# Reading the interface between a nanobody and a Nudix hydrolase

The target is a Nudix hydrolase domain-containing protein from Bacillales, possibly a single domain of it: MKKHRIRPTALILRDRHVLLIEYEENGEQHYNLPGGGLKKGETLIEGLVRELREEANVQAEVGPIAFIYEFHPLHQSGDYSPDERPSLHIVFACTLPEEQVPELPLNPDPMQVGVRWVPLHELGSLVLYPNIADYILKFADNPTVLPLIEDKYLQSYERRS

The starting binder is a nanobody (VHH) of 117 residues: QVQLVESGGGLVQAGGSLRLSCAASGIDIQFAAMAWYRQDPGKQRALVARITYRGSTNYDDSVKGRFTISRDNAKNTVHLQMNSLKPEDTAVYYCNADLTWADRSYWGQGTQVTVSS

A model of the two together, with the target as the first chain:
Amino acid sequence: MKKHRIRPTALILRDRHVLLIEYEENGEQHYNLPGGGLKKGETLIEGLVRELREEANVQAEVGPIAFIYEFHPLHQSGDYSPDERPSLHIVFACTLPEEQVPELPLNPDPMQVGVRWVPLHELGSLVLYPNIADYILKFADNPTVLPLIEDKYLQSYERRS
Amino acid sequence: QVQLVESGGGLVQAGGSLRLSCAASGIDIQFAAMAWYRQDPGKQRALVARITYRGSTNYDDSVKGRFTISRDNAKNTVHLQMNSLKPEDTAVYYCNADLTWADRSYWGQGTQVTVSS
């Protein structure tokens, strides 16, 4: 099994909304926080700044770590392949200046169809990967140190109904 | 309920020192930028010193080299060490906690510093 991929990730909040990346695959929509895999030679902050430009065409002020999430394919709540690479998502609270307007980049990932401000109260009705809406709400309402968020304890969407 | 409670103000002779303290409750200051502001009668509050959540500091020119801001996240406190005090440092000093990523800002009720000549 490969070692964990490190994924700097942004939690961008404004006016009780969170910025999400919208994907569509096989007619189904899902959402992620902005972010992606760290490249060789980058610090976490450099990787995050690059991902925000690549996915949302914005430059944000990077703040404190909000929480950390681990995916491990052998200890998951979902149905990902056991060959899937494990990952560690380091989620930074970020501030986006008002003049920075998120938008779909010129060369988006083929499955990326949008960049959206989503009201916090609507997060529970979306397919968000990982399923961390409750942690986003908790941090937004009362910032505190959270224990490591492990995928195996998250509610899978296949068990929602 | 977020509260910032300042202490350590008072009367001091010119050339003396004071240490202001700000105790926070209801928030964890490790997620905030912390600052001290001063207010003179009839004027708006002015920044004196600021410390980011990562420890980077910024000072008003009039206090550089004399004042030091510091934070103790474990005790949820921030301090302002005020050395070589001058009569013009006389003001009400306010503690501020700024969670800019959440559009939230909190203020204490202030502590009086009076420097006599």

The site includes target strand residues E61 to P64 and A93 to T95, helix residues F139 to D141, the loop from N142 to V145, and the stretch from L13 to R16. Numbering runs sequentially along each chain, with no antibody scheme.

At the start, binder F31 in CDR1 rests against target P64, F139 and P143 to V145, while Y53 in CDR2 lies over G63 and P64. In CDR3, W101 meets target L13, P64, A93, F139 and P143, and R104 hydrogen-bonds to the backbone of A140 and D141.

All structures here, and all verdicts on whether a substitution helps, harms or preserves binding, come from computation rather than measurement. Each trial modifies the current lead, the best design up to that point, and is compared with it.

## Trial 1

What does Y53F do in CDR2?

It comes out ahead in the prediction and becomes the current lead. Tyrosine hydrogen-bonds to the backbone of target V62 and G63. Phenylalanine gives up that bonding but keeps the ring against G63 and P64, suggesting that the flat nonpolar face matters more than the hydroxyl.

Elsewhere, binder W101 trades L13, P143 and a backbone hydrogen bond to T95 for contact with G63 and C94. The backbone of binder G26 gains a hydrogen bond to target N142.

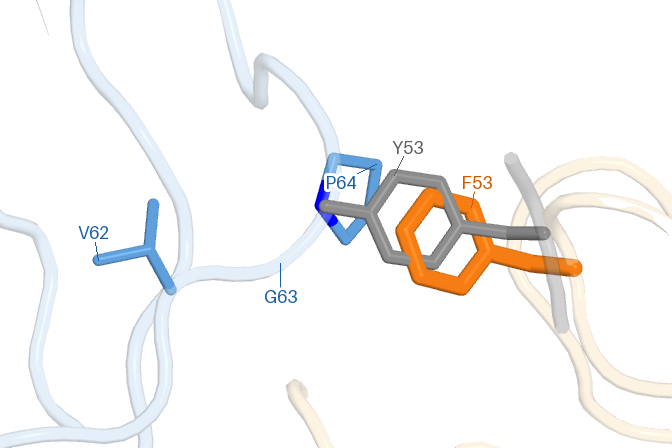
Y53F beside target V62, G63 and P64, with the old side chain gray, the new one orange and target residues blue. Each close-up shows one of several predicted models, with close polar atoms joined by dashes; a bond that most other predictions lack is treated as absent in the text.

## Trial 2

How does L99Q in CDR3 fare?

The predicted loss is large, and the lead stands. Leucine sits against target P143, whereas the glutamine variant cannot be placed reliably on the target. A polar amide may be a poor replacement in this particular version of the loop, but there are no trustworthy new contacts to test that idea.

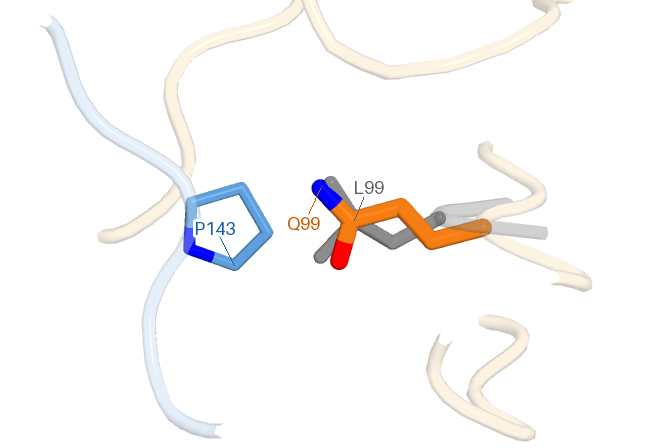
L99Q next to target P143.

## Trial 3

What follows from T100V in CDR3?

Predicted affinity rises, and V100 is carried forward. Threonine only grazes target T95, while valine settles against it. The two side chains have nearly the same shape, so exchanging a hydroxyl for a methyl probably supplies a better nonpolar contact without demanding more room.

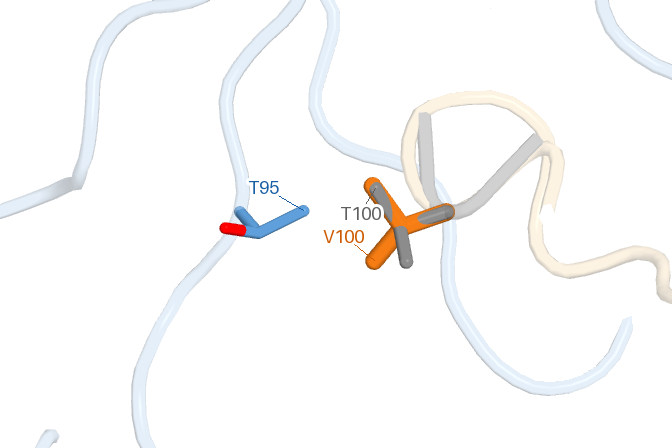
T100V next to target T95.

## Trial 4

What is the effect of R54T in CDR2?

The modelled interaction gets weaker, so arginine stays. R54 hydrogen-bonds to the backbone of target V62, and threonine makes no consistent contact. The shorter side chain presumably cannot reach the strand, and nothing here makes up for the lost bond.

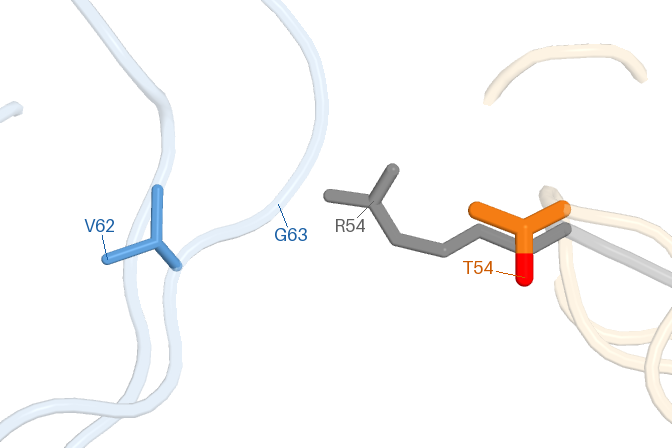
R54T near target V62 and G63.

## Trial 5

How does the interface respond to F31L in CDR1?

Predicted affinity falls sharply, and the substitution is dropped. Binder F31 spans target P64, F139, P143, T144 and V145. Leucine retains P64, P143 and T144 but loses F139 and V145. This largely nonpolar patch seems to need the breadth of a ring as well as hydrophobicity.

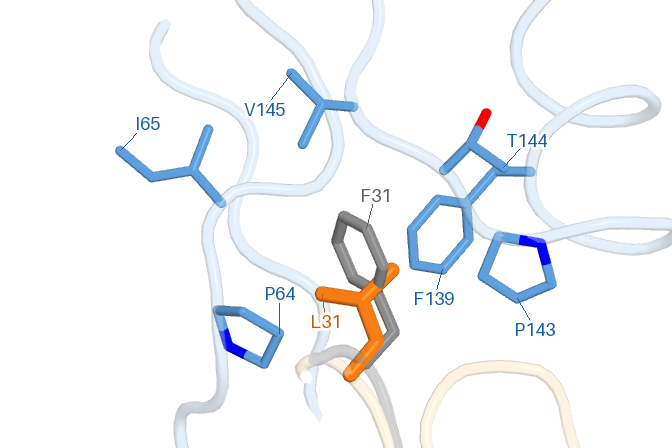
F31L among target P64, I65, F139, P143, T144 and V145.

## Trial 6

Where does G26S in CDR1 leave the design?

It is predicted to be tolerated, with essentially no change, and the lead keeps glycine. Both residues hydrogen-bond to target N142 through their own backbone, which probably explains why a small added side chain matters so little.

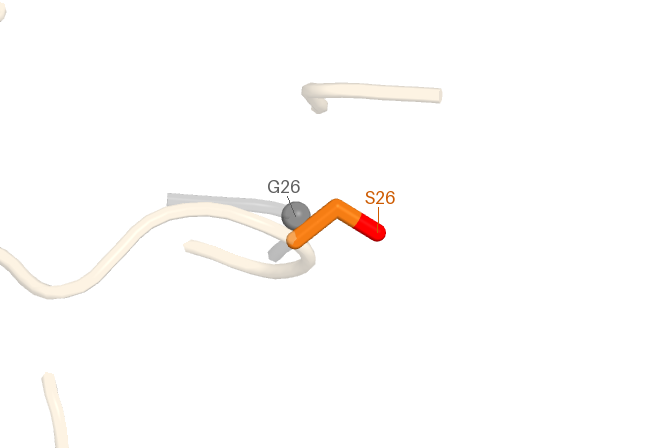
G26S, with no target residue near enough to be drawn.

## Trial 7

What happens with D28I+F53V+R54G+V100I?

The combination comes out far behind in the prediction and is discarded. In the lead, binder D28 brushes target N142 and P143, F53 covers G63 and P64, R54 bonds to the V62 backbone, and V100 meets T95. The variant has no dependable modelled position. Removing both the ring and the arginine from CDR2 is a plausible cause, but no single substitution can be blamed.

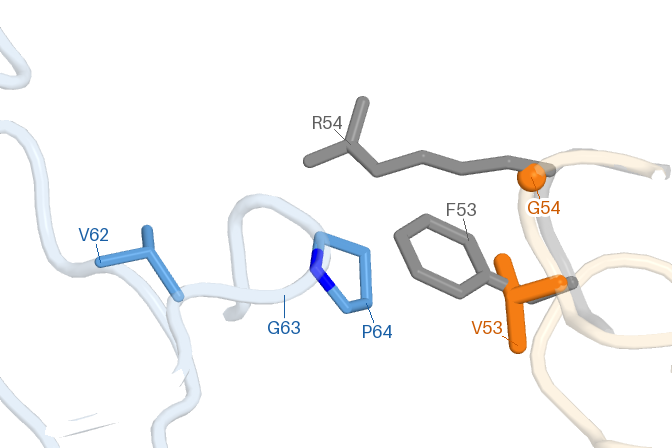
F53V+R54G, overlaid on the lead's pose, with target V62, G63 and P64.

## Trial 8

What does D28H bring to CDR1?

The result is a predicted loss, so D28 remains. Aspartate only skims target N142 and P143, whereas histidine lies against T144 and hydrogen-bonds to it. The contacts look richer and do not explain the outcome, a reminder that an added hydrogen bond is no guarantee of improvement.

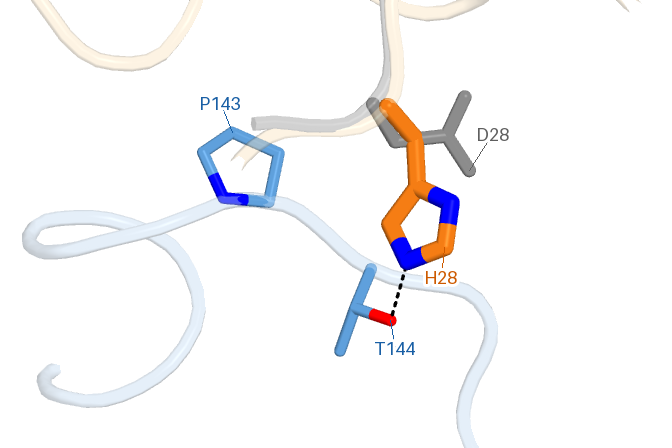
D28H near target P143 and T144.

## Trial 9

How does L99Y in CDR3 compare with the lead?

It falls behind in the prediction and is not kept. Tyrosine touches target P143 just as leucine does, but binder G26 loses its hydrogen bond to N142, R54 loses its bond to V62, and R104 no longer rests against D141. The bulkier ring may nudge the nanobody out of position.

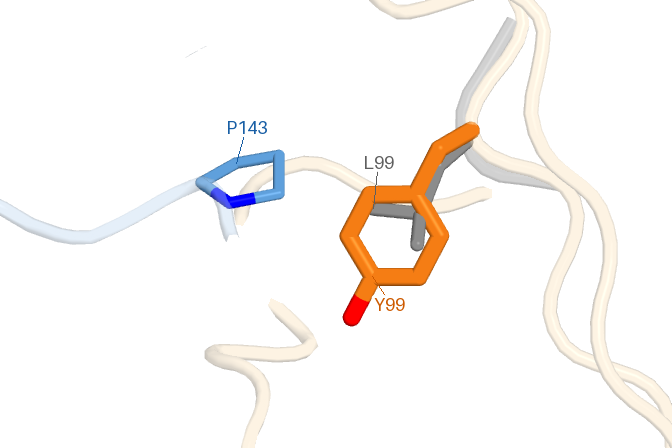
L99Y next to target P143.

## Trial 10

What comes of A102V in CDR3?

It is predicted to be advantageous and joins the current lead. Alanine and valine both contact target F139, A140 and P143, so the extra methyl groups probably fill the same nonpolar niche more fully. Nearby, binder W101 gains E61 and leaves F139, while L99 eases away from P143.

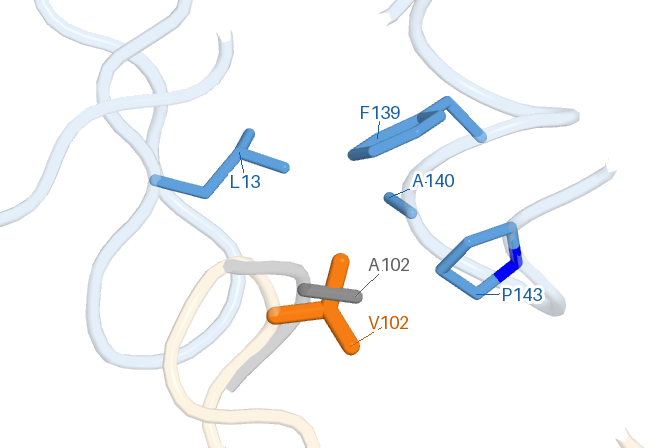
A102V among target L13, F139, A140 and P143.

## Trial 11

What is the result of G26T+F31L+F53W+D103I?

The set is predicted to be severely damaging, and the lead is unchanged. No credible bound arrangement emerges. The substitutions affect binder G26's bond to target N142, the F31 and F53 rings beside P64, and the hydrogen bond from D103 in CDR3 to the D15 backbone, which an isoleucine side chain cannot make. F31L alone gave a large predicted loss earlier and may suffice here, leaving the others unresolved.

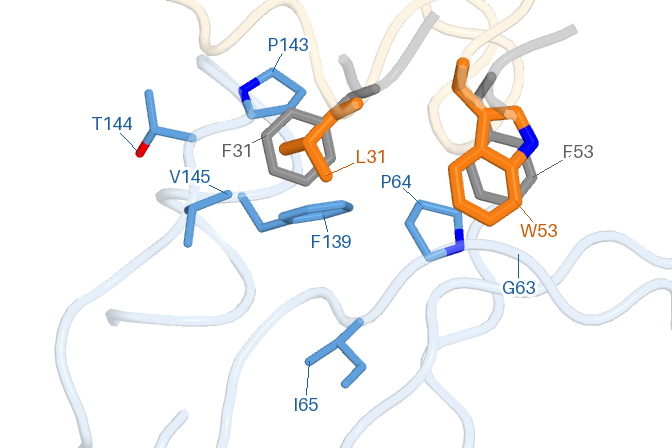
F31L+F53W with target G63, P64, I65, F139 and P143 to V145.

## Trial 12

What does F53I do in CDR2?

The modelled interaction gets much weaker, and phenylalanine stays. Isoleucine keeps target P64 but loses G63. Binder R54 also loses its bond to V62 and W101 leaves E61, although L99 regains P143. Glycine leaves the strand's backbone exposed, and a flat ring probably covers it better than a branched side chain.

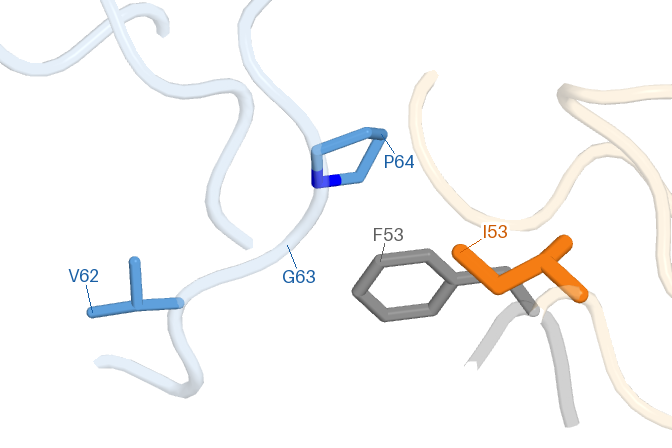
F53I beside target V62, G63 and P64.

## Trial 13

How does F31I in CDR1 turn out?

Predicted affinity falls, so F31 is retained. Isoleucine holds target P64, F139 and P143 but misses T144 and V145. Binder D28 gains a hydrogen bond to T144, while G26 loses its bond to N142 and W101 loses E61. Like leucine, isoleucine appears too small to cover the whole patch.

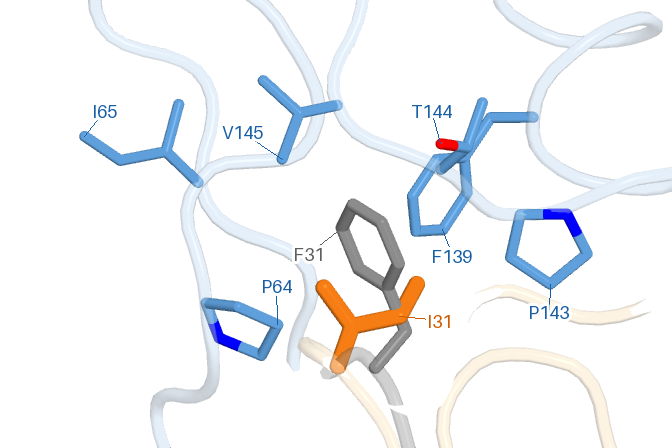
F31I among target P64, I65, F139, P143, T144 and V145.

## Trial 14

What is the joint effect of G26N+R54N+L99Q+W101F?

Together they yield a predicted gain and become the current lead. Binder F101 keeps tryptophan's contacts with target G63, P64 and A93 to T95, releasing E61 and V62. Q99 sits against P143, which leucine was only grazing. N26 and N54 give up the hydrogen bonds to N142 and V62, and merely brush N142 and E61, respectively.

Elsewhere, binder D28 lies against T144 and hydrogen-bonds to it, and Q30 reaches P64. F53 loses P64, V102 loses F139, and R104 stops resting against D141.

The smaller ring may let the loops settle differently, but no substitution can be credited individually. L99Q alone gave a large predicted loss in trial 2, so its effect seems to depend on its neighbours.

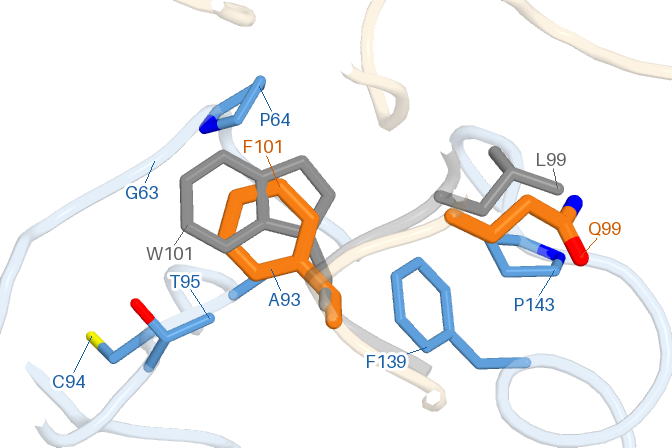
W101F+L99Q with target G63, P64, A93 to T95, F139 and P143.

## Trial 15

What does D28P do in CDR1?

It produces a large predicted loss and is set aside. Proline touches target N142 and T144 but lacks aspartate's hydrogen bond to T144. Binder Q30 loses P64 and F31 loses A93, though F53 regains P64 and V102 regains F139. Besides removing a polar contact, proline may constrain the loop that positions F31.

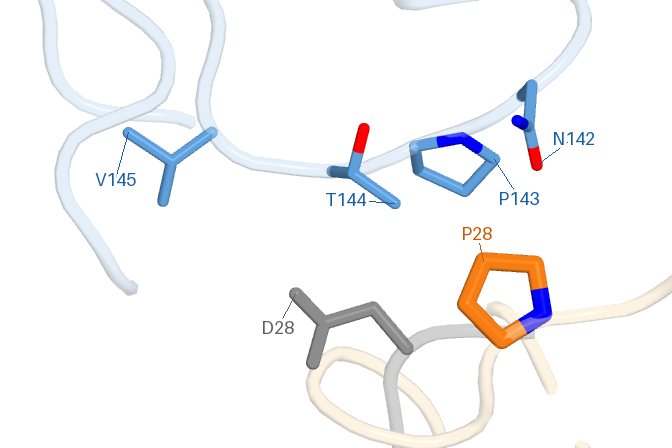
D28P near target N142, P143, T144 and V145.

## Trial 16

How does F53S+Q99L+F101W+V102A fare?

It comes out well behind in the prediction, and the lead holds. Binder F53 covers target E61 to G63, whereas serine finds no lasting contact. L99 keeps P143, A102 keeps A140 and P143, and W101 adds V62 and F139.

Binder N26 gains a backbone bond to N142, D103 meets R14, and R104 forms a salt bridge with D141, but D28 leaves T144 and Q30 leaves P64. Losing the ring at 53 and shrinking 102 would fit earlier results, although their shares cannot be separated.

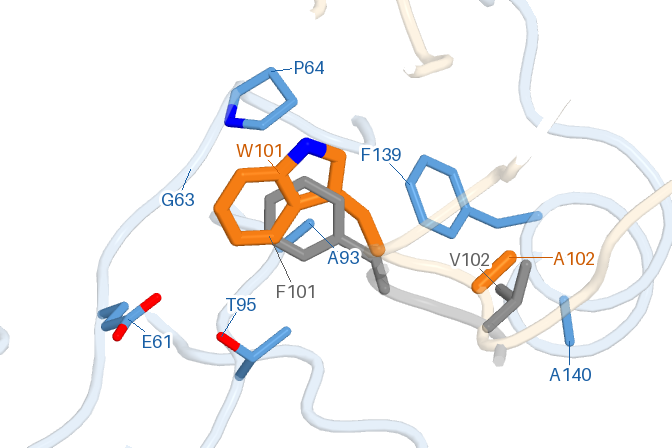
F101W+V102A with target E61, G63, P64, A93, T95, F139 and A140.

## The resulting design and what the target wants

The best design overall comes from trial 14 and carries G26N+Y53F+R54N+L99Q+T100V+W101F+A102V. It comes out far ahead of the start in the prediction, with a confidently modelled interface.

Its sequence is: QVQLVESGGGLVQAGGSLRLSCAASNIDIQFAAMAWYRQDPGKQRALVARITFNGSTNYDDSVKGRFTISRDNAKNTVHLQMNSLKPEDTAVYYCNADQVFVDRSYWGQGTQVTVSS

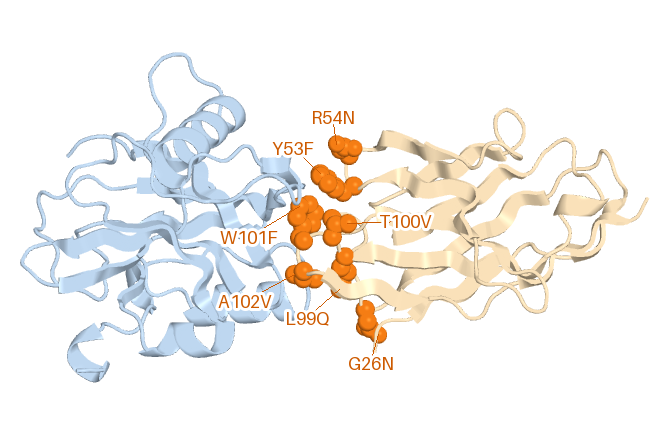
The whole final complex, with the target pale blue, the binder pale orange and side chains that differ from the start as orange spheres.

The predictions favor an aromatic core around the target's G63 and P64. Binder F31 bridges P64, I65 and A93 to F139 and P143 to V145, F53 covers E61 to G63, and F101 lies across G63, P64 and A93 to T95. Support for phenylalanine is direct at 31 and 53, while at 101 it comes only from a combination. Beside these rings, compact nonpolar side chains are favored: V100 against target T95, and V102 against A140 and P143.

Polar residues complete the modelled rim. Binder D28 hydrogen-bonds to target T144, D103 to the D15 backbone, and R104 to the backbone of A140 and D141, despite lying near the like-charged R16. Q30 meets P64, and Q99 meets P143.

The predictions argue against aliphatic replacements at binder positions 31 and 53, histidine or proline at 28, tyrosine at 99 and threonine at 54. Glutamine at 99 is favored only alongside its accompanying substitutions. Overall, they favor side chains shaped to the nonpolar surface over simply adding hydrogen bonds.